Engineer: The target is peptidase M23 from Streptomyces, possibly just one domain of it: MKRKLTLVAAATVVMGAFVTPSAHANTGFENQMSPEACQKSQAASDFKYAIYYNSNYGGAYRNIGYSVWDFADERIGGAPQGGTQPLKFCHGGNGNLQGIKNNAASVKNKHSTYYAVTYYNSGYKGSADWSSPRSQTNLSVTKNENASFAWQTL

The starting design is a 63-residue minibinder: SDEDYLDMMLDVIKTFDADPELKAAWLAAFDEYGPSRDPERLSRELARILDEINEKFEAEAAR

This is the structural model for those sequences.
């Protein structure tokens, strides 16, 4: 007796899920102050997200390891005593030392499993550009309108 | 480079609006470890100082 298997293609809406860092009080400190951010090249850094001033991965950049709630207001400390500071492009190239918020054009995501998501508004809100694992992306909806970044899974 | 990294760190330490105790301790660490041109060591010391100050405030909040 042959059974006929009819496969119904269901359109599954896959919603991204935020990657929550483990209880790490110092993620903003790492994004600002780690040698991985501005001392190491994009290829050598352990930080898996790189954000560039120019399209096509050109100009000044910064390596970023952890989600950024607001590029203009990175919290350096985990307690109320910690201050905030804008994230700036590292030295070198067009956009050198400028603030990153609303001023970036491309990103590289060298994370093997997480999507890197660049958002139009602070707090992981608004239109977004999604960069797949091990990929690079010219920003479109967030080009020069980039306010936050988060790691996500599908 | 190391010099570019150190310049950026010093700029952050000088300009961020934060707890004066943290700023003063970070400036002292920069003065002590920055000239060594050892960014990894300087970064570790800045992180250690931050952790100490955060722990102090967490302990005070728990009273």
């Amino acid at each position: 007796m042959k059974r006929k298997l009819t496969l119904v293609a269901a359109a599954t809406v896959v919603m991204g899920a935020f990657v929550t860092p483990s209880a790490h009080a110092n993620t903003g400190f790492e994004n600002q102050m780690s040698p991985e951010a501005c001392q190491k090249s994009q290829a050598a850094s352990d930080f898996k997200y790189a954000i560039y001033y120019n399209s096509n991965y050109g100009g000044a950049y910064r390596n970023i390891g952890y989600s950024v709630w607001d590029f203009a207001d990175e919290r350096i400390g985990g307690a109320p005593q910690g201050g905030t500071q804008p994230l700036k492009f590292c030295h070198g190239g067009n956009g050198n030392l400028q603030g990153i918020k609303n001023n970036a054009a491309s990103v590289k995501n060298k994370h093997s499993t997480y999507y890197a998501v660049t958002y139009y508004n602070s707090g992981y809100k608004g239109s977004a550009d999604w960069s797949s694992p091990r990929s690079q992306t010219n920003l479109s909806v967030t080009k020069n309108e980039n306010a936050s970044f988060a790691w996500q899974t599908l | 480079s190391d010099e570019d990294y150190l310049d950026m760190m010093l700029d952050v330490i000088k300009t961020f609006d934060a707890d004066p105790e943290l700023k003063a301790a970070w400036l002292a660490a920069f003065d002590e470890y920055g000239p060594s041109r050892d960014p990894e060591r300087l970064s570790r010391e800045l992180a250690r100082i931050l952790d100490e100050i955060n722990e102090k405030f967490e302990a005070e909040a728990a009273r």

Where does it sit?

Analyst: Against a helical patch of the target around F29, M33, P35 and Q39, and loops carrying I76, Q85, K88 and H91. Every structure and outcome here is a computed prediction, not a laboratory measurement.

Engineer: Does D17Y/W26I/A47V bind better or worse than the start?

Analyst: Far worse, by prediction. In the start, binder W26 rests against target F29 and I76, A47 meets F29, and D17 grazes target G83 and T84. The mutant has no reliable placement, and no single substitution can be blamed.

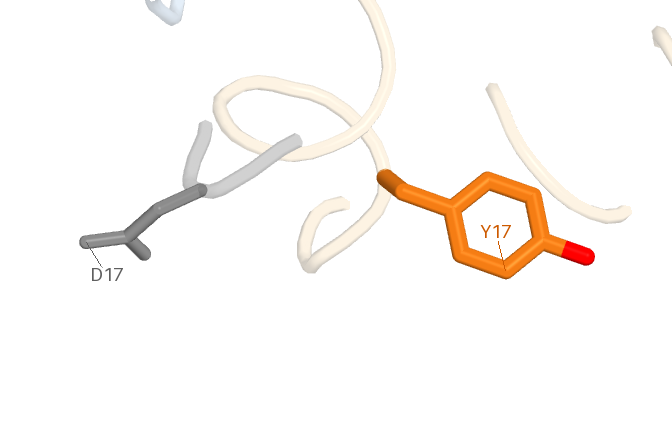
D17Y is overlaid on the earlier pose, old side chain gray and new orange, with no target residue (blue in other close-ups) near enough to draw. Throughout, dashed lines are the polar contacts of just the one model drawn; the text counts only contacts that most of the models share.

Engineer: Is D2A/M9I/F16M beneficial, detrimental or neutral?

Analyst: Predicted beneficial, so it becomes the best design so far. In helix 1, A2 gives up a hydrogen bond to target Q39, while I9 keeps the packing on target M33. Loop residue M16 meets target I76, where phenylalanine also reached Q85. These contacts don't explain the gain.

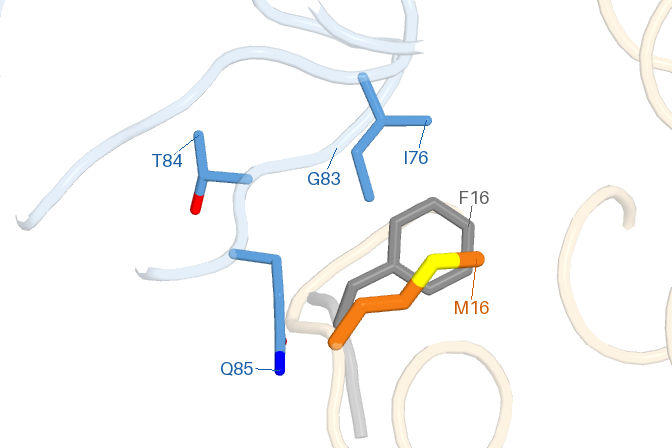
F16M is shown with target I76, G83, T84 and Q85.

Engineer: Does adding A47L outperform that design?

Analyst: No, it is predicted to underperform badly, with no dependable pose. The alanine in helix 3 lies against target F29, and leucine may be too bulky there to let the helix settle.

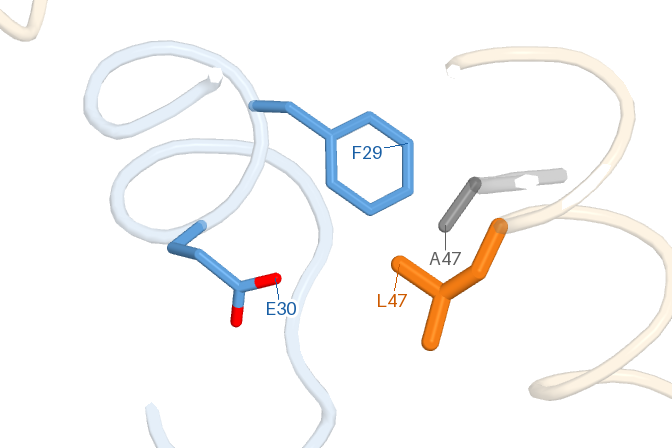
A47L is overlaid on the earlier pose beside target F29 and E30.

Engineer: Would switching to W26F/L50M/F57S improve our hit?

Analyst: No, expect a large setback, with the binder's position uncertain. Before the change, W26 in helix 2 covers target F29, M33 and I76. From helix 3, L50 meets target F29, I76 and G77, and F57 meets Q81. Reshaping so much nonpolar surface probably spoils the fit.

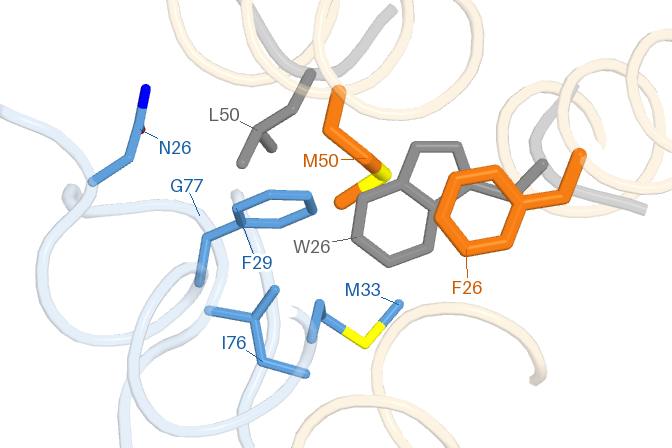
L50M and W26F are overlaid on the earlier pose near target F29, M33, I76 and G77.

Engineer: Give me a call on F57H: keep, cut or indifferent?

Analyst: Cut; predicted binding worsens sharply. Phenylalanine leans on target Q81, whereas the histidine mutant finds no convincing placement. A smaller, more polar ring seems a poor substitute.

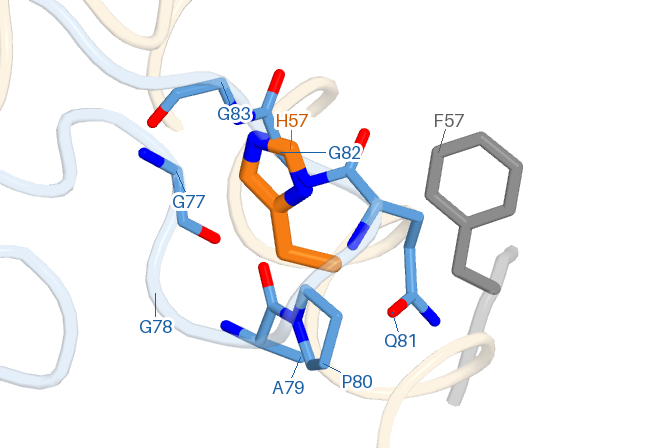
F57H is overlaid on the earlier pose along the target loop from G77 to G83.

Engineer: Does D7Y leave binding better or worse?

Analyst: Better in the prediction, and it carries forward. D7 in helix 1 touches target H91, while Y7 has no steady partner, though binder Y5 gains contact with target C38. The benefit may be indirect, perhaps from removing a charge on a very acidic helix.

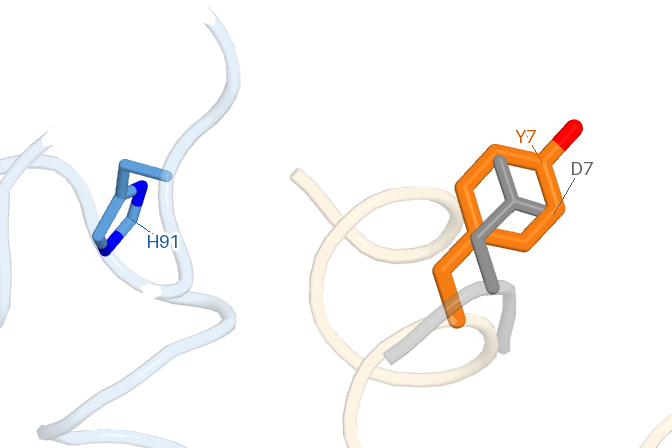
D7Y is shown with target H91.

Engineer: How would you label Y5Q/M16R/E58K?

Analyst: Strongly detrimental, as modelled, with no trustworthy pose. Y5 in helix 1 hydrogen-bonds to the target's M33 backbone and lies against P35, C38 and Q39. Binder M16 now meets target I76 and Q85, while E58 has no stable contact. Putting polar groups at the packing positions is a plausible cause.

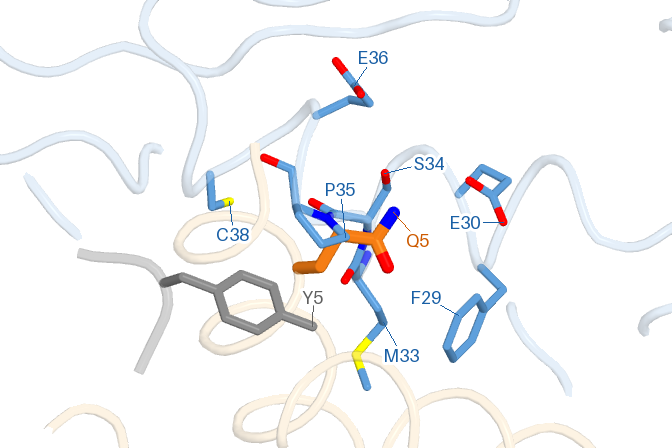
Y5Q is overlaid on the earlier pose near target M33, S34, P35 and C38.

Engineer: Is it fair to say Y5I/D19E/N54I outperforms the best design so far?

Analyst: No, it is predicted to fall far short and cannot be placed reliably. Isoleucine lacks the ring and hydroxyl of binder Y5. Loop residue D19 has a backbone hydrogen bond to target G78, and N54 in helix 3 has no steady partner. Losing tyrosine may matter, but the effects aren't separated.

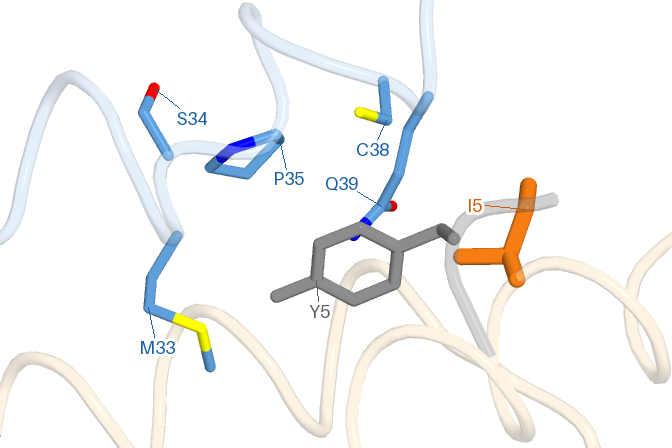
Y5I is shown with target M33, S34, P35, C38 and Q39.

Engineer: Would D11E/A47K/E58A be an improvement?

Analyst: No, a predicted setback. D11 in helix 1 forms a salt bridge with target K88 and touches L97; E11 holds neither, despite its identical charge. Binder K47 keeps target F29 and adds N26, and position 58 stays unengaged. The lost salt bridge may contribute.

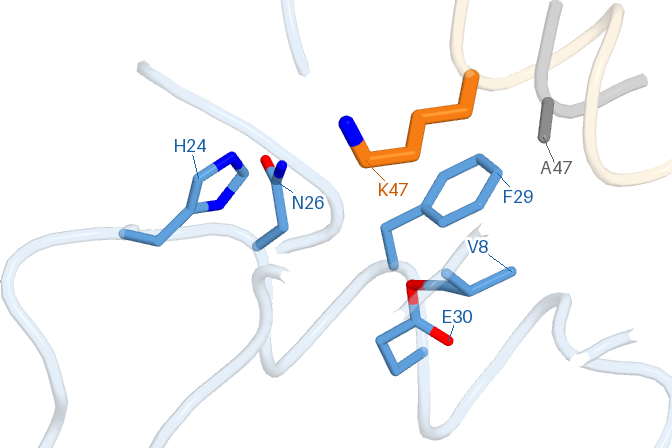
A47K is shown with target V8, H24, N26, F29 and E30.

Engineer: Keep or cut S1T/D17A/A18L?

Analyst: Cut; computed binding drops steeply and the pose becomes uncertain. Binder S1 has a backbone hydrogen bond to target Q39. Loop residue D17 now touches target P80 and G83 and hydrogen-bonds with T84 and Q85, while A18 skims the same target loop. Removing a carboxylate and adding bulk beside it could disturb that fit.

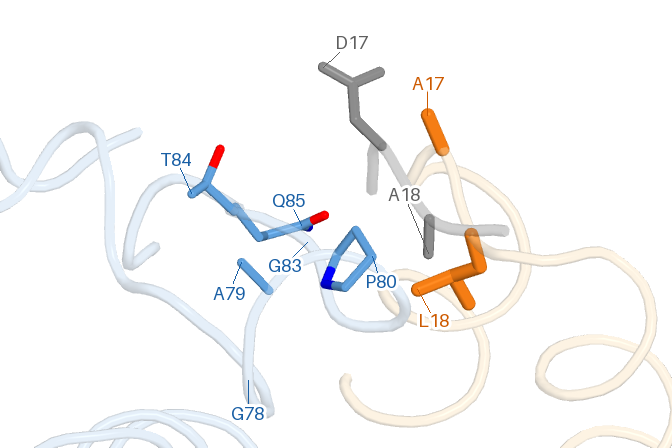
D17A and A18L are shown with target G78, A79, P80, G83, T84 and Q85.

Engineer: Is binding better or worse with A2S/D17V/L46M?

Analyst: Predicted to be much worse, without a settled pose. Binder A2 only brushes target Q39, but L46 in helix 3 sits on target F29 and M33. Valine also cannot reproduce the D17 side chain's hydrogen bond to the target's T84 backbone, which is one possible cause.

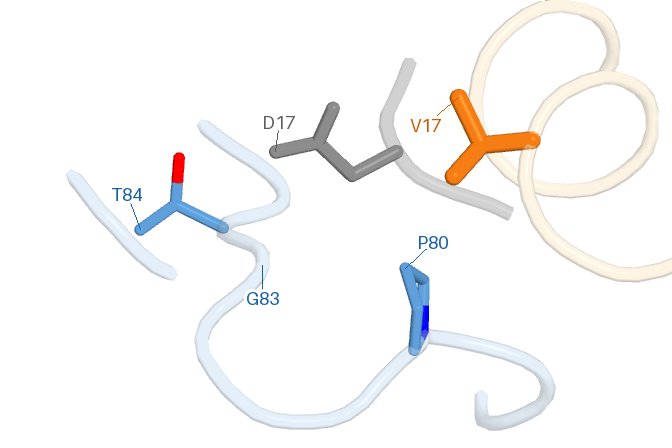
D17V is overlaid on the earlier pose beside target P80, G83 and T84.

Engineer: Choose a label for F57Q.

Analyst: Highly detrimental, by prediction. F57 has no steady target contact in the best design so far; Q57 grazes target Q81, and binder M16 loses target Q85. That hardly explains so large a drop. Together with histidine, it suggests that phenylalanine may support the binder's own packing.

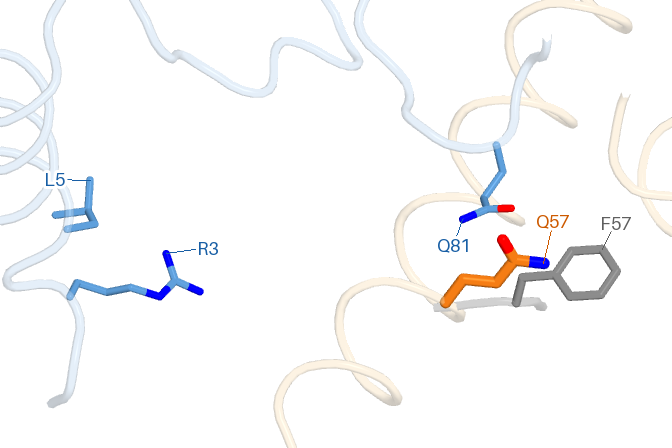
F57Q is shown with target R3, L5 and Q81.

Engineer: Does S1Q outperform the best design so far?

Analyst: No, it is expected to underperform. The N-terminal backbone hydrogen bond to target Q39 gives way to glancing contact with C38 and Q39, and binder M8 loses target C90. Binder D17, D19 and L22 gain contacts with the target's loop, apparently too little to compensate.

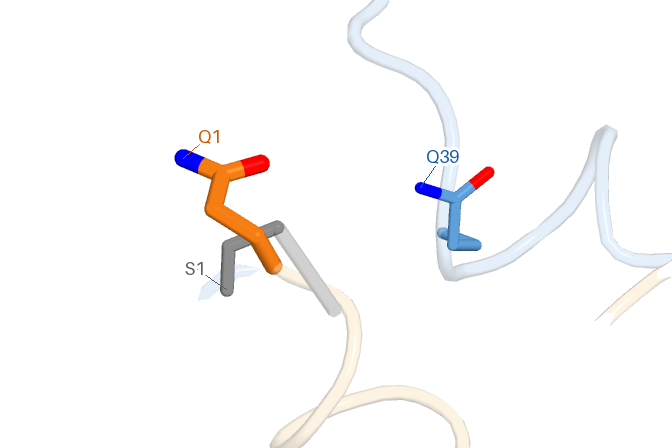
S1Q is shown with target Q39.

Engineer: Would swapping in I9V improve our hit?

Analyst: No, it is a lateral change in predicted binding, so I9 stays. Both side chains rest on target M33, and binder M8 trades target C90 for M33. Either branched hydrophobic residue seems sufficient.

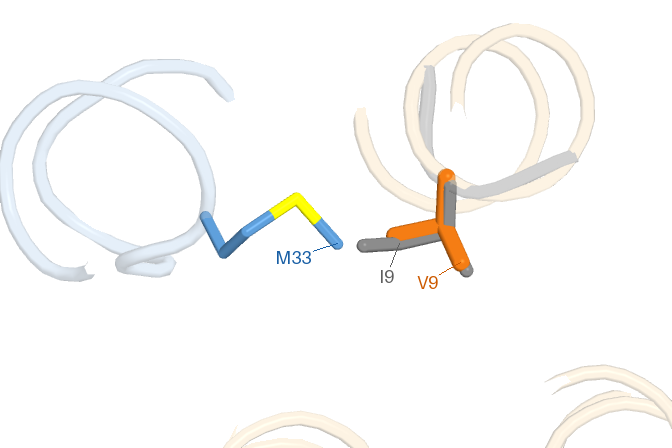
I9V is shown with target M33.

Engineer: What's your call on A18I?

Analyst: Cut; modelled binding is far worse, with no clear placement. Alanine lightly touches target G78, A79, P80 and Q85. A larger, branched side chain may crowd that loop or distort the binder's own.

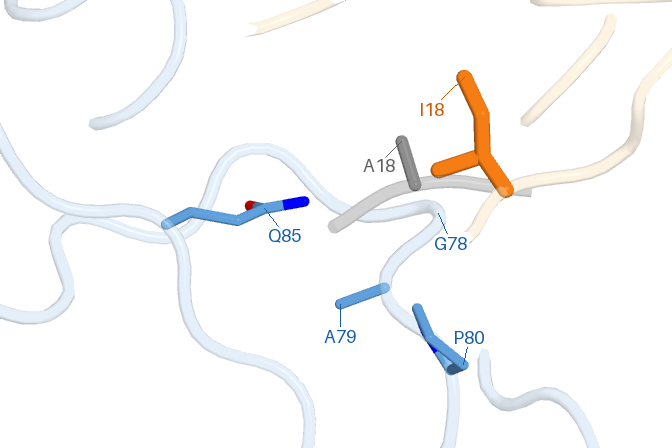
A18I is overlaid on the earlier pose near target G78, A79, P80 and Q85.

Engineer: Tell me whether D17E binds better or worse.

Analyst: Far worse in the prediction, and no pose is reliable. The charge is unchanged, so geometry probably matters. Aspartate fits against target P80 and G83 while bonding to the T84 backbone, and an extra methylene could push the carboxylate out of place.

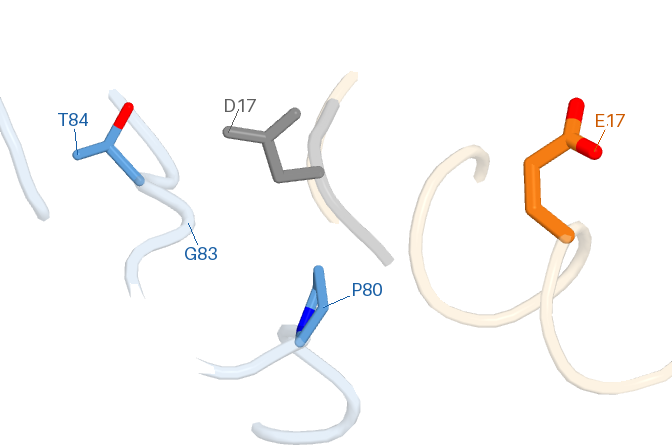
D17E is overlaid on the earlier pose beside target P80, G83 and T84.

Engineer: Is A47V alone beneficial, detrimental or neutral?

Analyst: Predicted detrimental, though less so than leucine. Valine keeps target F29 and adds A23, while binder M8 shifts from target C90 to M33. Alanine seems to suit the approach to F29 best, although the lysine mutant still docks, so size may not be everything.

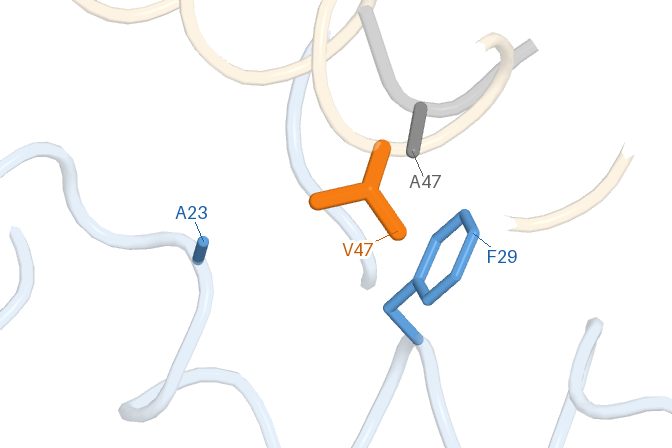
A47V is shown with target A23 and F29.

Engineer: Does Y5M beat the best design so far?

Analyst: No, its predicted binding is far poorer. Methionine touches target M33, S34, P35, C38 and Q39, but the hydrogen bond to M33 is gone. Binder M8 also trades target C38 for K88, and M16 loses target Q85. Nonpolar contact alone apparently cannot replace tyrosine's rigid ring and hydroxyl.

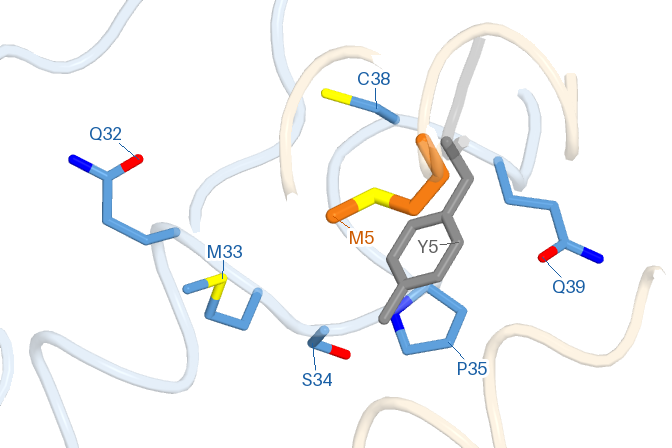
Y5M is shown with target Q32, M33, S34, P35, C38 and Q39.

Engineer: Would moving to A2D improve our hit?

Analyst: Yes, a predicted improvement, and it is kept. Where alanine brushes target Q39, aspartate hydrogen-bonds to it. Binder L22 also gains target G78, and N54 bonds to the target's I76 backbone and touches G77. This suggests that D2A/M9I/F16M gains through position 9, position 16 or both.

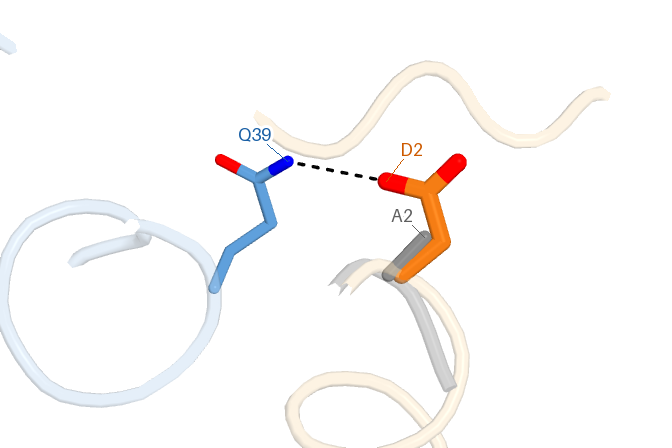
A2D is shown with target Q39.

Engineer: Which design is best overall?

Analyst: The one carrying D7Y/M9I/F16M, predicted to bind far better than the start: SDEDYLYMILDVIKTMDADPELKAAWLAAFDEYGPSRDPERLSRELARILDEINEKFEAEAAR

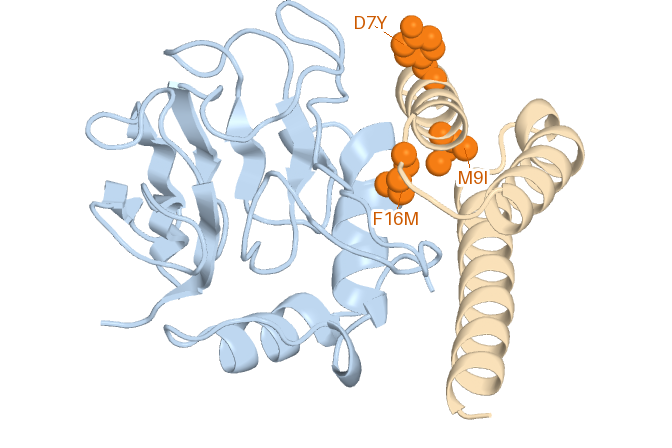
The final complex is shown with the target pale blue, the binder pale orange and the side chains that differ from the start as orange spheres.

Engineer: What does this target want from a binder?

Analyst: The predictions favor a hydrophobic center over target F29, M33 and I76, supplied by binder M8, V12, M16, W26, L46 and L50, with isoleucine or valine at 9 and alanine at 47. Several of those are supported only by contacts or combined substitutions.

Around it, they favor precisely placed polar groups: binder S1 and D2 at target Q39, Y5 at the M33 backbone, D17 at the T84 backbone and probably D11 at K88. They also prefer tyrosine at 7 and phenylalanine at 57. In the final design, the former meets target L97 and the latter G78 and P80.

They argue against larger side chains at binder positions 18 and 47, polar replacements at 57, losing the tyrosine at 5, and lengthening D17, even with its charge preserved.